The target is an ArsR family transcriptional regulator from Ktedonobacter.

Target sequence: MSTHHQRDHLSLLTQPDAETTASASDKDKDWRATGLEEDAGLVLLLEALANPVRFRLLRLLTREEGTLCVRELVERIPRTQPVVSHHLRILLFAGFLGVKRLGNHAYYYILPDKLKEVREGLASVEHLLQQRREDQL

Starting minibinder sequence: SARERKREALKRLLIYAGEPLEDVDLEGMPESQIDLMKRALFYRGMELLGITEPISFNLFKRALEIYMEYRKAGRSEEFFEELFEVLSQ

Co-folded model of the target and the binder:
């Protein structure tokens, strides 16, 4: 009985995205393919960093010991454990953090590659400005 | 075929995202933060799984919401059978 109703729910997945359909002049949208998907990846990383609690978590995790559990992080941030855990998951899912389980505890640590990717993405814009200035000389 | 490769890629991506989300309590979270988690899993999953097929995030997001219901009920195989039937039309 309910199985047939769930198939009707799934059939909504074949409907075109309203945003895609509404923007559907191929001539008017060729610039859309020129790099927006690449920029969306960088923008995601920036969005993951764009929160005071998440940035503080990164600063705490850069200490020499290198790994902290949720309890140690909660002691240093004036937020509840569920809120801290939520922010840690965002950083983890975006690739800024790794996690190591030891016994019943999860220990978080920084993975540097995504931070480097953010820095290089921003630096590419700065390089274009410097090259434009050099071309004018 | 390109269609079959896209379906297999979507399946791999949903399985990847569903595992860490299974234990996340989304109650009380702002929708923008839930969306950020889903986008993080989408882009990270595409990267880690080497998926080059052009998968729409909106398709992934809608499919993931339904998939999580099936996954929590232990019906993941049934979901993929039904999904692929629908996508074959």
């Amino acid at each position: 009985m309910s199985t047939h109703h769930q198939r009707d729910h799934l059939s909504l997945l074949t409907q075109p995205d309203a945003e895609t359909t509404a923007s559907a002049s191929d001539k008017d949208k060729d610039w859309r393919a020129t790099g927006l998907e690449e920029d969306a990846g960088l923008v995601l990383l920036l969005e993951a960093l764009a929160n005071p609690v998440r940035f503080r978590l990164l600063r705490l995790l850069t200490r020499e010991e290198g790994t902290l559990c949720v309890r140690e992080l909660v002691e240093r941030i004036p937020r509840t454990q569920p809120v801290v855990s939520h922010h840690l998951r965002i950083l983890l899912f975006a690739g800024f953090l790794g996690v190591k389980r030891l016994g019943n505890h999860a220990y978080y640590y920084i993975l540097p590659d995504k931070l480097k990717e953010v820095r290089e993405g921003l630096a590419s814009v700065e390089h274009l400005l410097q090259q434009r200035r050099e071309d004018q000389l | 075929s390109a269609r079959e490769r896209k379906r297999e890629a979507l399946k791999r991506l949903l399985i990847y995202a569903g595992e860490p989300l299974e234990d996340v309590d989304l109650e009380g979270m702002p929708e923008s933060q839930i969306d950020l988690m889903k986008r993080a899993l989408f882009y990270r999953g595409m990267e880690l799984l080497g998926i080059t097929e052009p998968i729409s995030f909106n398709l992934f997001k809608r499919a993931l919401e339904i998939y999580m219901e099936y996954r929590k009920a232990g019906r993941s195989e049934e979901f993929f059978e039904e999904l692929f039937e629908v996508l074959s039309q």

Every structure and outcome here is a computed prediction, not a laboratory measurement.

Problem 1. Would passing over the binder substitution P30S mean missing a better binder?

Solution. No, predicted binding declines sharply, so the starting design remains the template, the best design so far. The binder's P30 lies in a loop without a lasting target contact, and the variant cannot be placed reliably. Contacts do not explain this, though proline's rigidity may help position nearby helix 2.

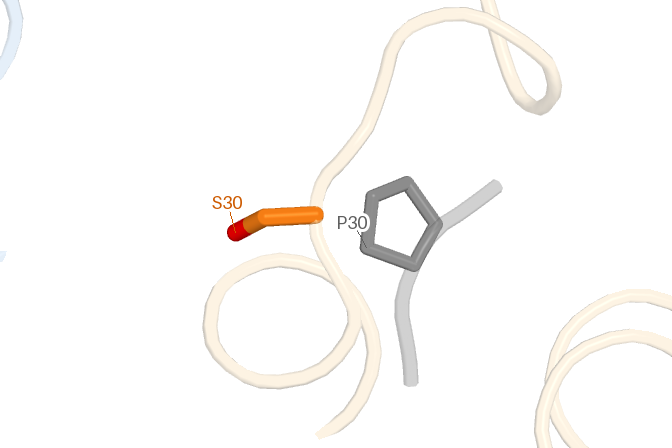
P30S is overlaid on the template's pose, old side chain gray and new orange, with no target residue (blue in other close-ups) near enough to draw. The close-ups each come from a single predicted structure, whose polar contacts are dashed; the discussion ignores those that don't recur across predictions.

Problem 2. What would you expect if S76T were applied to the binder?

Solution. Expect roughly unchanged binding, so the template stays. Neither side chain engages the target from this helix 4 position. The pose shifts, trading hydrogen bonds to target R54 and D17 for ones from the binder's backbone to target R89 and H86, which may even out.

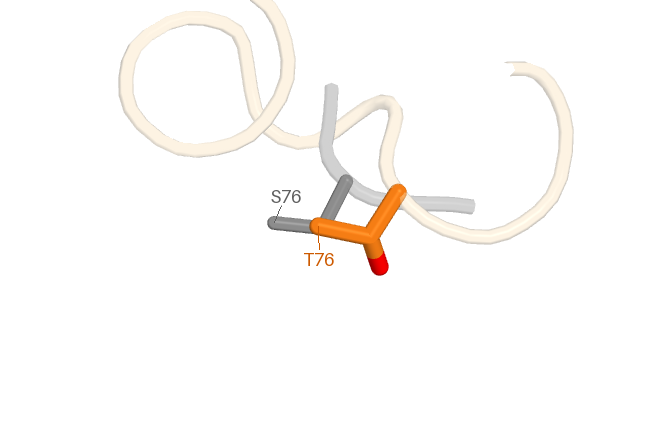
S76T is shown with no target residue close enough to draw.

Problem 3. Would the R62L variant be preferred over the template for engaging the target?

Solution. No, neither is predicted to bind better, and the template is kept. On binder helix 3, arginine only grazes target L12, L13 and Q15, whereas leucine settles against L13. That hydrophobic pairing is reasonable, but the pose shifts and the hydrogen bonds to target R54 and D17 go, perhaps cancelling any benefit.

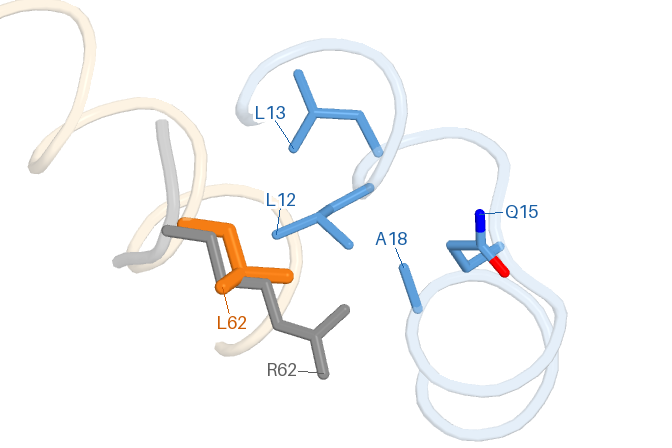
R62L is shown with target L12, L13, Q15 and A18.

Problem 4. Is a variant with P20F, L36V and Y70N expected to keep, gain or lose binding?

Solution. It is expected to lose a great deal and is set aside. In the template, P20 on helix 1 meets target F93, L36 on helix 2 meets target E47 and I90, and Y70 on helix 3 meets target Q6. The variant has no dependable bound arrangement. Phenylalanine may crowd its site, or the shorter valine and asparagine may fall short, but this step cannot separate them.

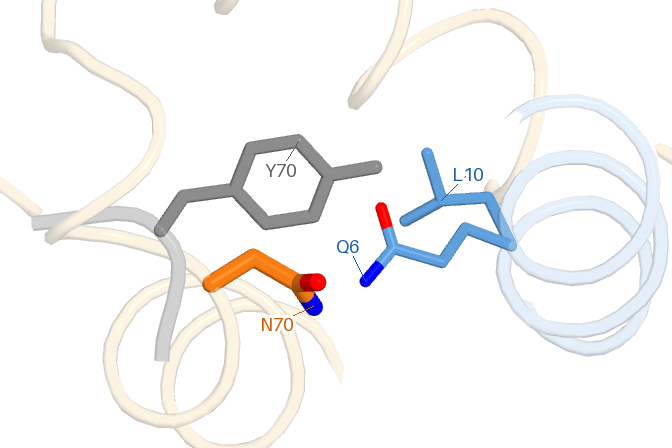
Y70N is overlaid on the template's pose beside target Q6 and L10.

Problem 5. L36A, E78A and F79L together: good idea or bad idea for binding?

Solution. Bad idea: predicted binding drops steeply, and the template stands. Alanine removes most of the binder side chain lying against target E47 and I90. On binder helix 4, E78 only brushes target T3, while F79 rests on target L10. Lost hydrophobic packing is a plausible cause, but the variant's placement is uncertain and no substitution is isolated.

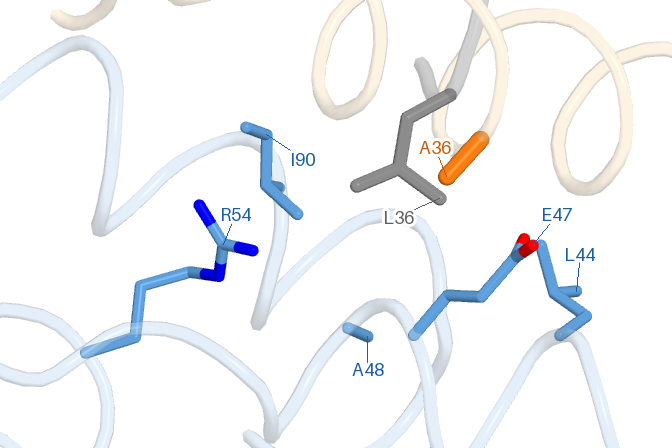
L36A is overlaid on the template's pose among target L44, E47, A48, R54 and I90.

Problem 6. Does combining Y43L, F79A and E82D compromise recognition of the target?

Solution. Yes, modelled recognition is weaker, so none is kept. On binder helix 2, Y43 covers target G41 and L44, but leucine reaches only L44. On helix 4, the shortened A79 and D82 let go of target L10. The pose also shifts, shedding contacts with target D17 and H9. Together, the smaller side chains probably cover too little surface.

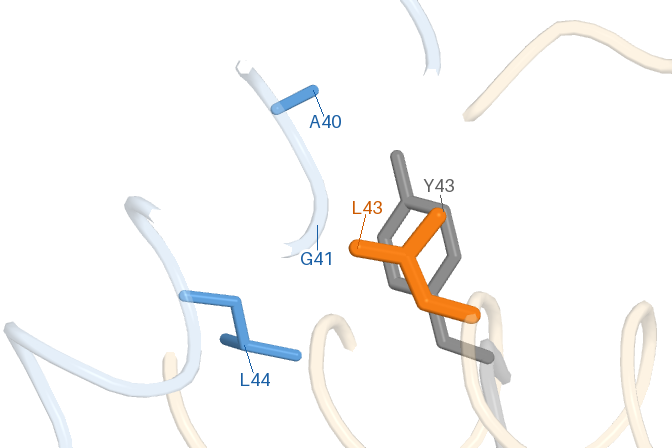
Y43L is shown with target A40, G41 and L44.

Problem 7. Would dropping L87N from consideration mean missing a better binder?

Solution. No, it is predicted to bind about the same and is not adopted. Asparagine gives this helix 4 position a contact with target T14 that leucine does not hold. As the pose moves, binder V24 gains target F93, but the hydrogen bonds to target R54 and D17 disappear, apparently an even trade.

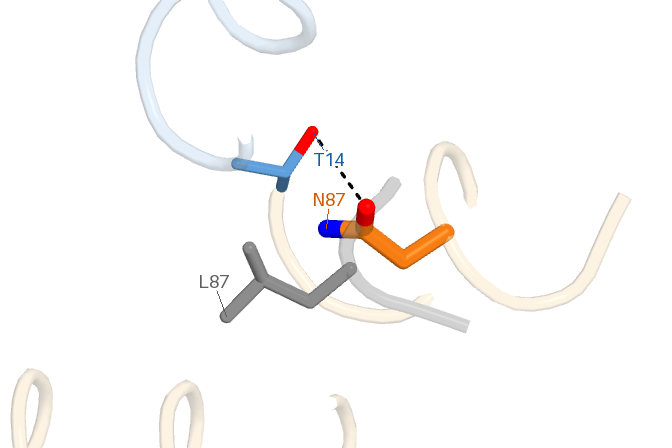
L87N is shown with target T14.

Problem 8. What would you expect from putting P20R into the binder?

Solution. Expect stronger binding; this variant becomes the template. Like proline, arginine lies against target F93 from helix 1, and its long, flat-tipped side chain suits an aromatic ring. The pose shifts, and binder D23 forms a salt bridge with target R89. The other changes, added packing against target F93 and I90 and lost hydrogen bonds to target R54 and D17, also occur in neutral steps, so the salt bridge is the likelier explanation.

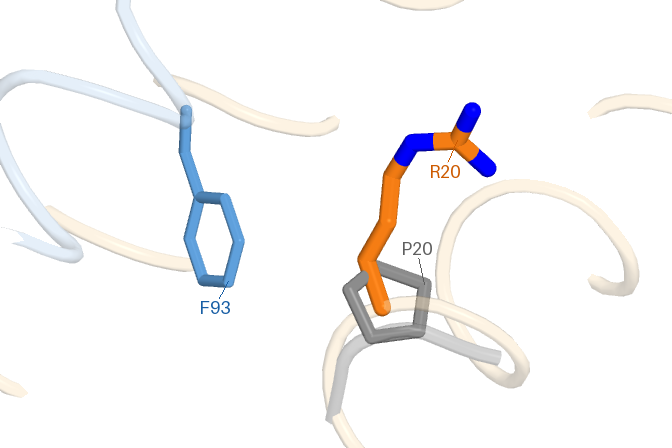
P20R is shown with target F93.

Problem 9. Would a variant carrying R44I, E47A and L87M be preferred over the template?

Solution. No, the template is predicted to bind far better. On binder helix 2, R44 rests against target G95 and K114, despite sharing the lysine's charge, and binder E47 forms a salt bridge with that lysine. Binder L87 merely skims target T14. The variant finds no convincing placement. Losing the salt bridge and arginine's reach may outweigh any relief of repulsion, though the individual effects are unknown.

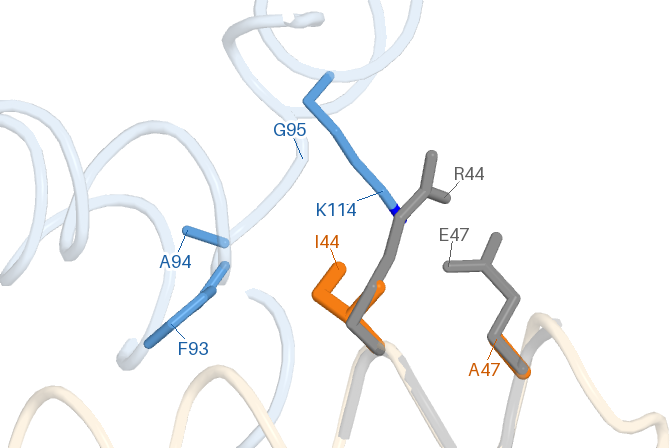
R44I and E47A are overlaid on the template's pose near target F93, A94, G95 and K114.

Problem 10. Should R62Y, I66L and F79T together be expected to keep, gain or lose binding?

Solution. Binding is expected to hold, and the template is unchanged. Before the substitutions, binder R62 hydrogen-bonds to the backbone of target L13, binder I66 sits against target H9, L10 and L13, and binder F79 touches target L10. In the shifted pose none of the replacements keeps a stable contact, and binder Y70 leaves target Q6. This suggests that the target's N-terminal helix contributes little.

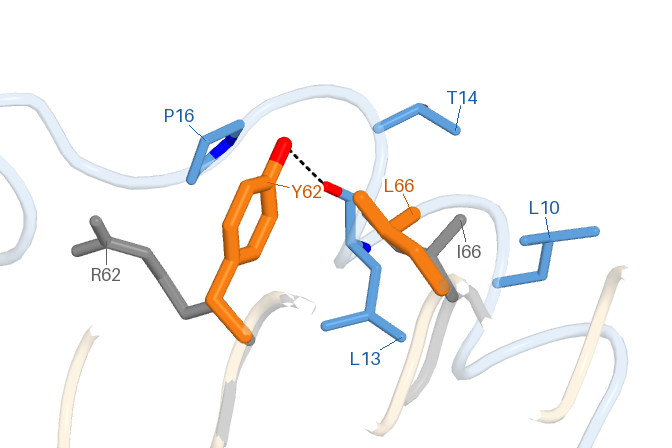
I66L and R62Y are shown with target L10, L13, T14 and P16, the old binder overlaid on the new pose.

Problem 11. L26V, S32E and P54N: good idea or bad idea for binding?

Solution. Bad idea: computed binding falls a long way, and the variant is discarded. The binder's loop residue L26 and helix 2 residue S32 have no persistent target partner, and its loop residue P54 scarcely reaches target K29. The variant cannot be positioned with confidence, and the contacts do not say why. A change in loop shape or stiffness is one possibility.

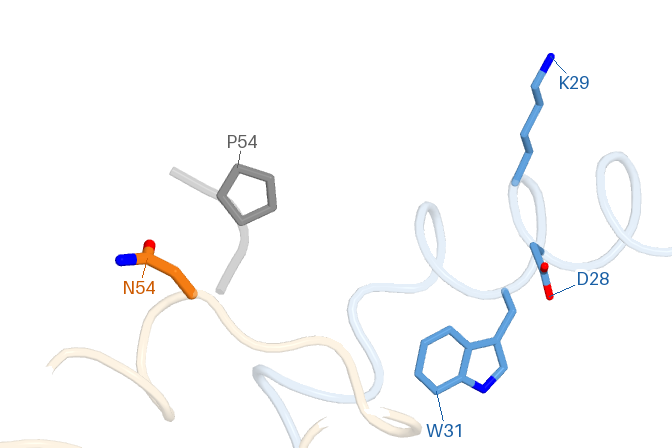
P54N is shown with target D28, K29 and W31.

Problem 12. Does the combination of L26M, S32E and Q33D compromise recognition?

Solution. No, predicted recognition improves, and all three join P20R in the template. Binder positions 26 and 32 still hold no target contact. On helix 2, D33 keeps glutamine's contact with target I90 and also meets and hydrogen-bonds to target H86, a good partner for a carboxylate. Binder R62 and R75 gain hydrogen bonds to the target's L12 backbone and Q6, respectively. Q33D offers the most direct explanation but is not isolated. S32E is evidently tolerated in this combination.

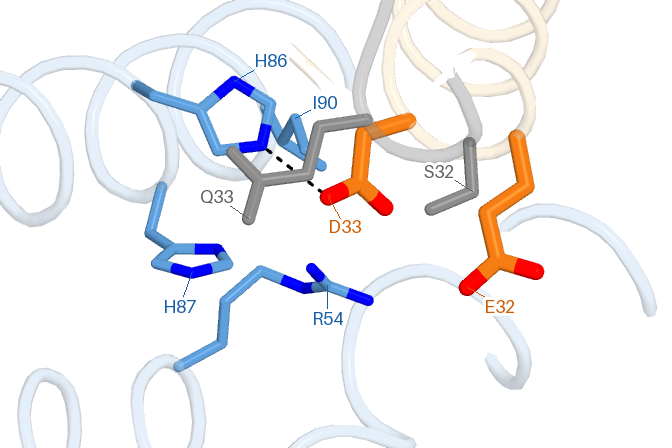
Q33D and S32E are shown with target R54, H86, H87 and I90.

Problem 13. Would leaving out a variant with V24I, D33Q and R39K mean missing a better binder?

Solution. No, leave it out; predicted binding declines. In the binder's loop, I24 keeps target F93 and adds R89. On helix 2, K39 preserves the salt bridge to target E47 and adds target L44. Glutamine at binder position 33 retains target I90 but loses H86. This supports a role for the aspartate's hydrogen bond, although the other substitutions may share the blame.

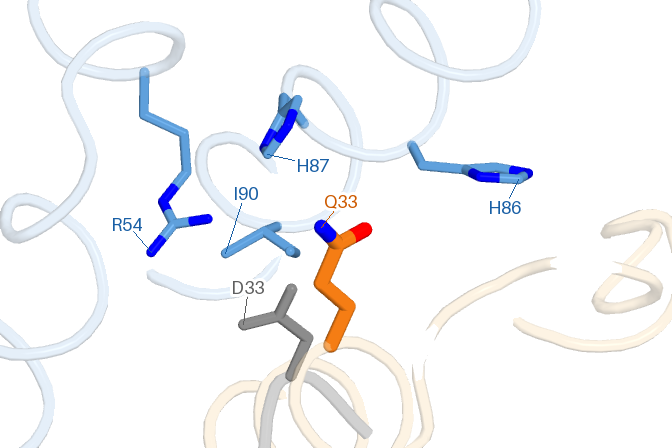
D33Q is shown with target R54, H86, H87 and I90.

Problem 14. What would you expect if the binder carried L36F?

Solution. Expect weaker binding, so leucine stays. From helix 2, phenylalanine keeps leucine's partners, target E47 and I90, and extends to target L44, A48 and A94. However, binder A40 loses its own contact with target A94. The ring may be too bulky to let the helix sit closely, so touching more residues need not mean fitting better.

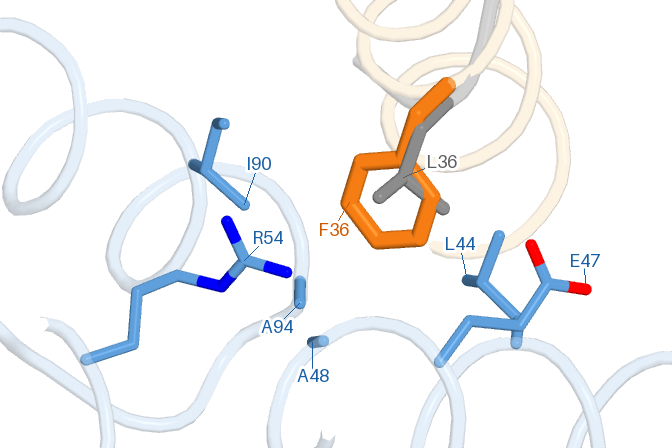
L36F is shown with target L44, E47, A48, R54, I90 and A94.

Problem 15. Would the E85K variant be preferred over the template for engaging the target?

Solution. No, their predicted binding is similar, and the template is retained. Neither side chain holds on to the target from this helix 4 site, which may be why reversing the charge matters little. Binder V86 loses target S11 at no evident cost.

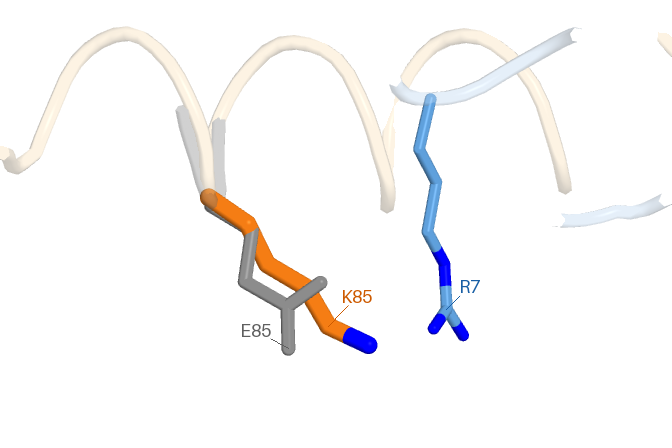
E85K is shown with target R7.

Problem 16. Is the R75I variant expected to keep, gain or lose binding?

Solution. It is expected to keep about the same binding and is not carried forward. Isoleucine cannot make arginine's hydrogen bond from helix 4 to target Q6. Nearby, binder I66 trades target H9 and L10 for T14, binder Y70 picks up target H9, and binder R62 loses its hydrogen bond to target L12. Contacts in this region again seem negotiable.

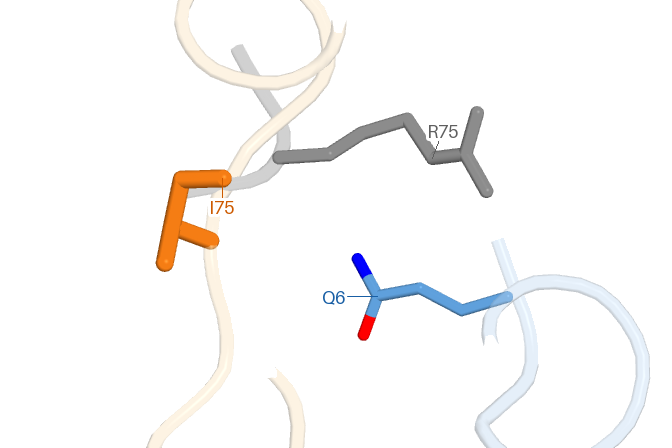
R75I is shown with target Q6.

The best design comes from step 12. It carries P20R, L26M, S32E and Q33D, has a confidently modelled interface, and is predicted to bind far better than the start.

Final sequence: SARERKREALKRLLIYAGERLEDVDMEGMPEEDIDLMKRALFYRGMELLGITEPISFNLFKRALEIYMEYRKAGRSEEFFEELFEVLSQ

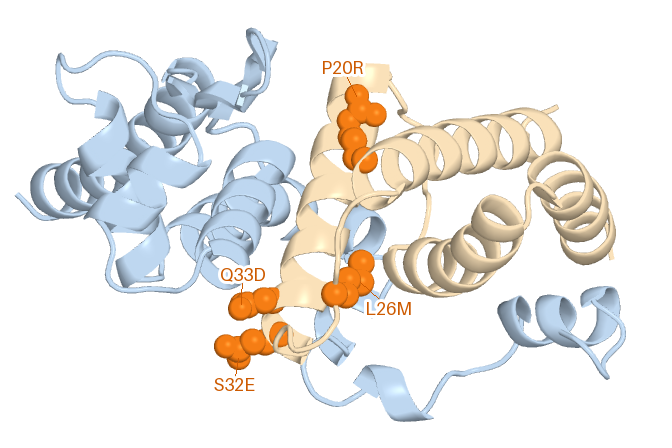
The final complex is shown with the target pale blue, the binder pale orange and the side chains that differ from the start as orange spheres.

The predictions favor a binder whose helix 2 fits closely against target L44, I90, F93 and A94. Binder L36, M37, A40 and L41 supply that hydrophobic face, with leucine preferred to phenylalanine at 36, while binder R20 and V24 also cover target F93. Around it, the favored design places complementary polar groups: aspartate at 33 for target H86, aspartate at 23 for target R89, a positive side chain at 39 for target E47, and glutamate at 47 for target K114. Contacts from helices 3 and 4 to the target's N-terminal helix appear more dispensable.

The predictions disfavor extra bulk at binder position 36 and serine in place of P30. With less certainty about the individual causes, they also disfavor combinations that shrink binder L36 or Y43, strip the charges from binder R44 and E47, or replace its loop proline P54.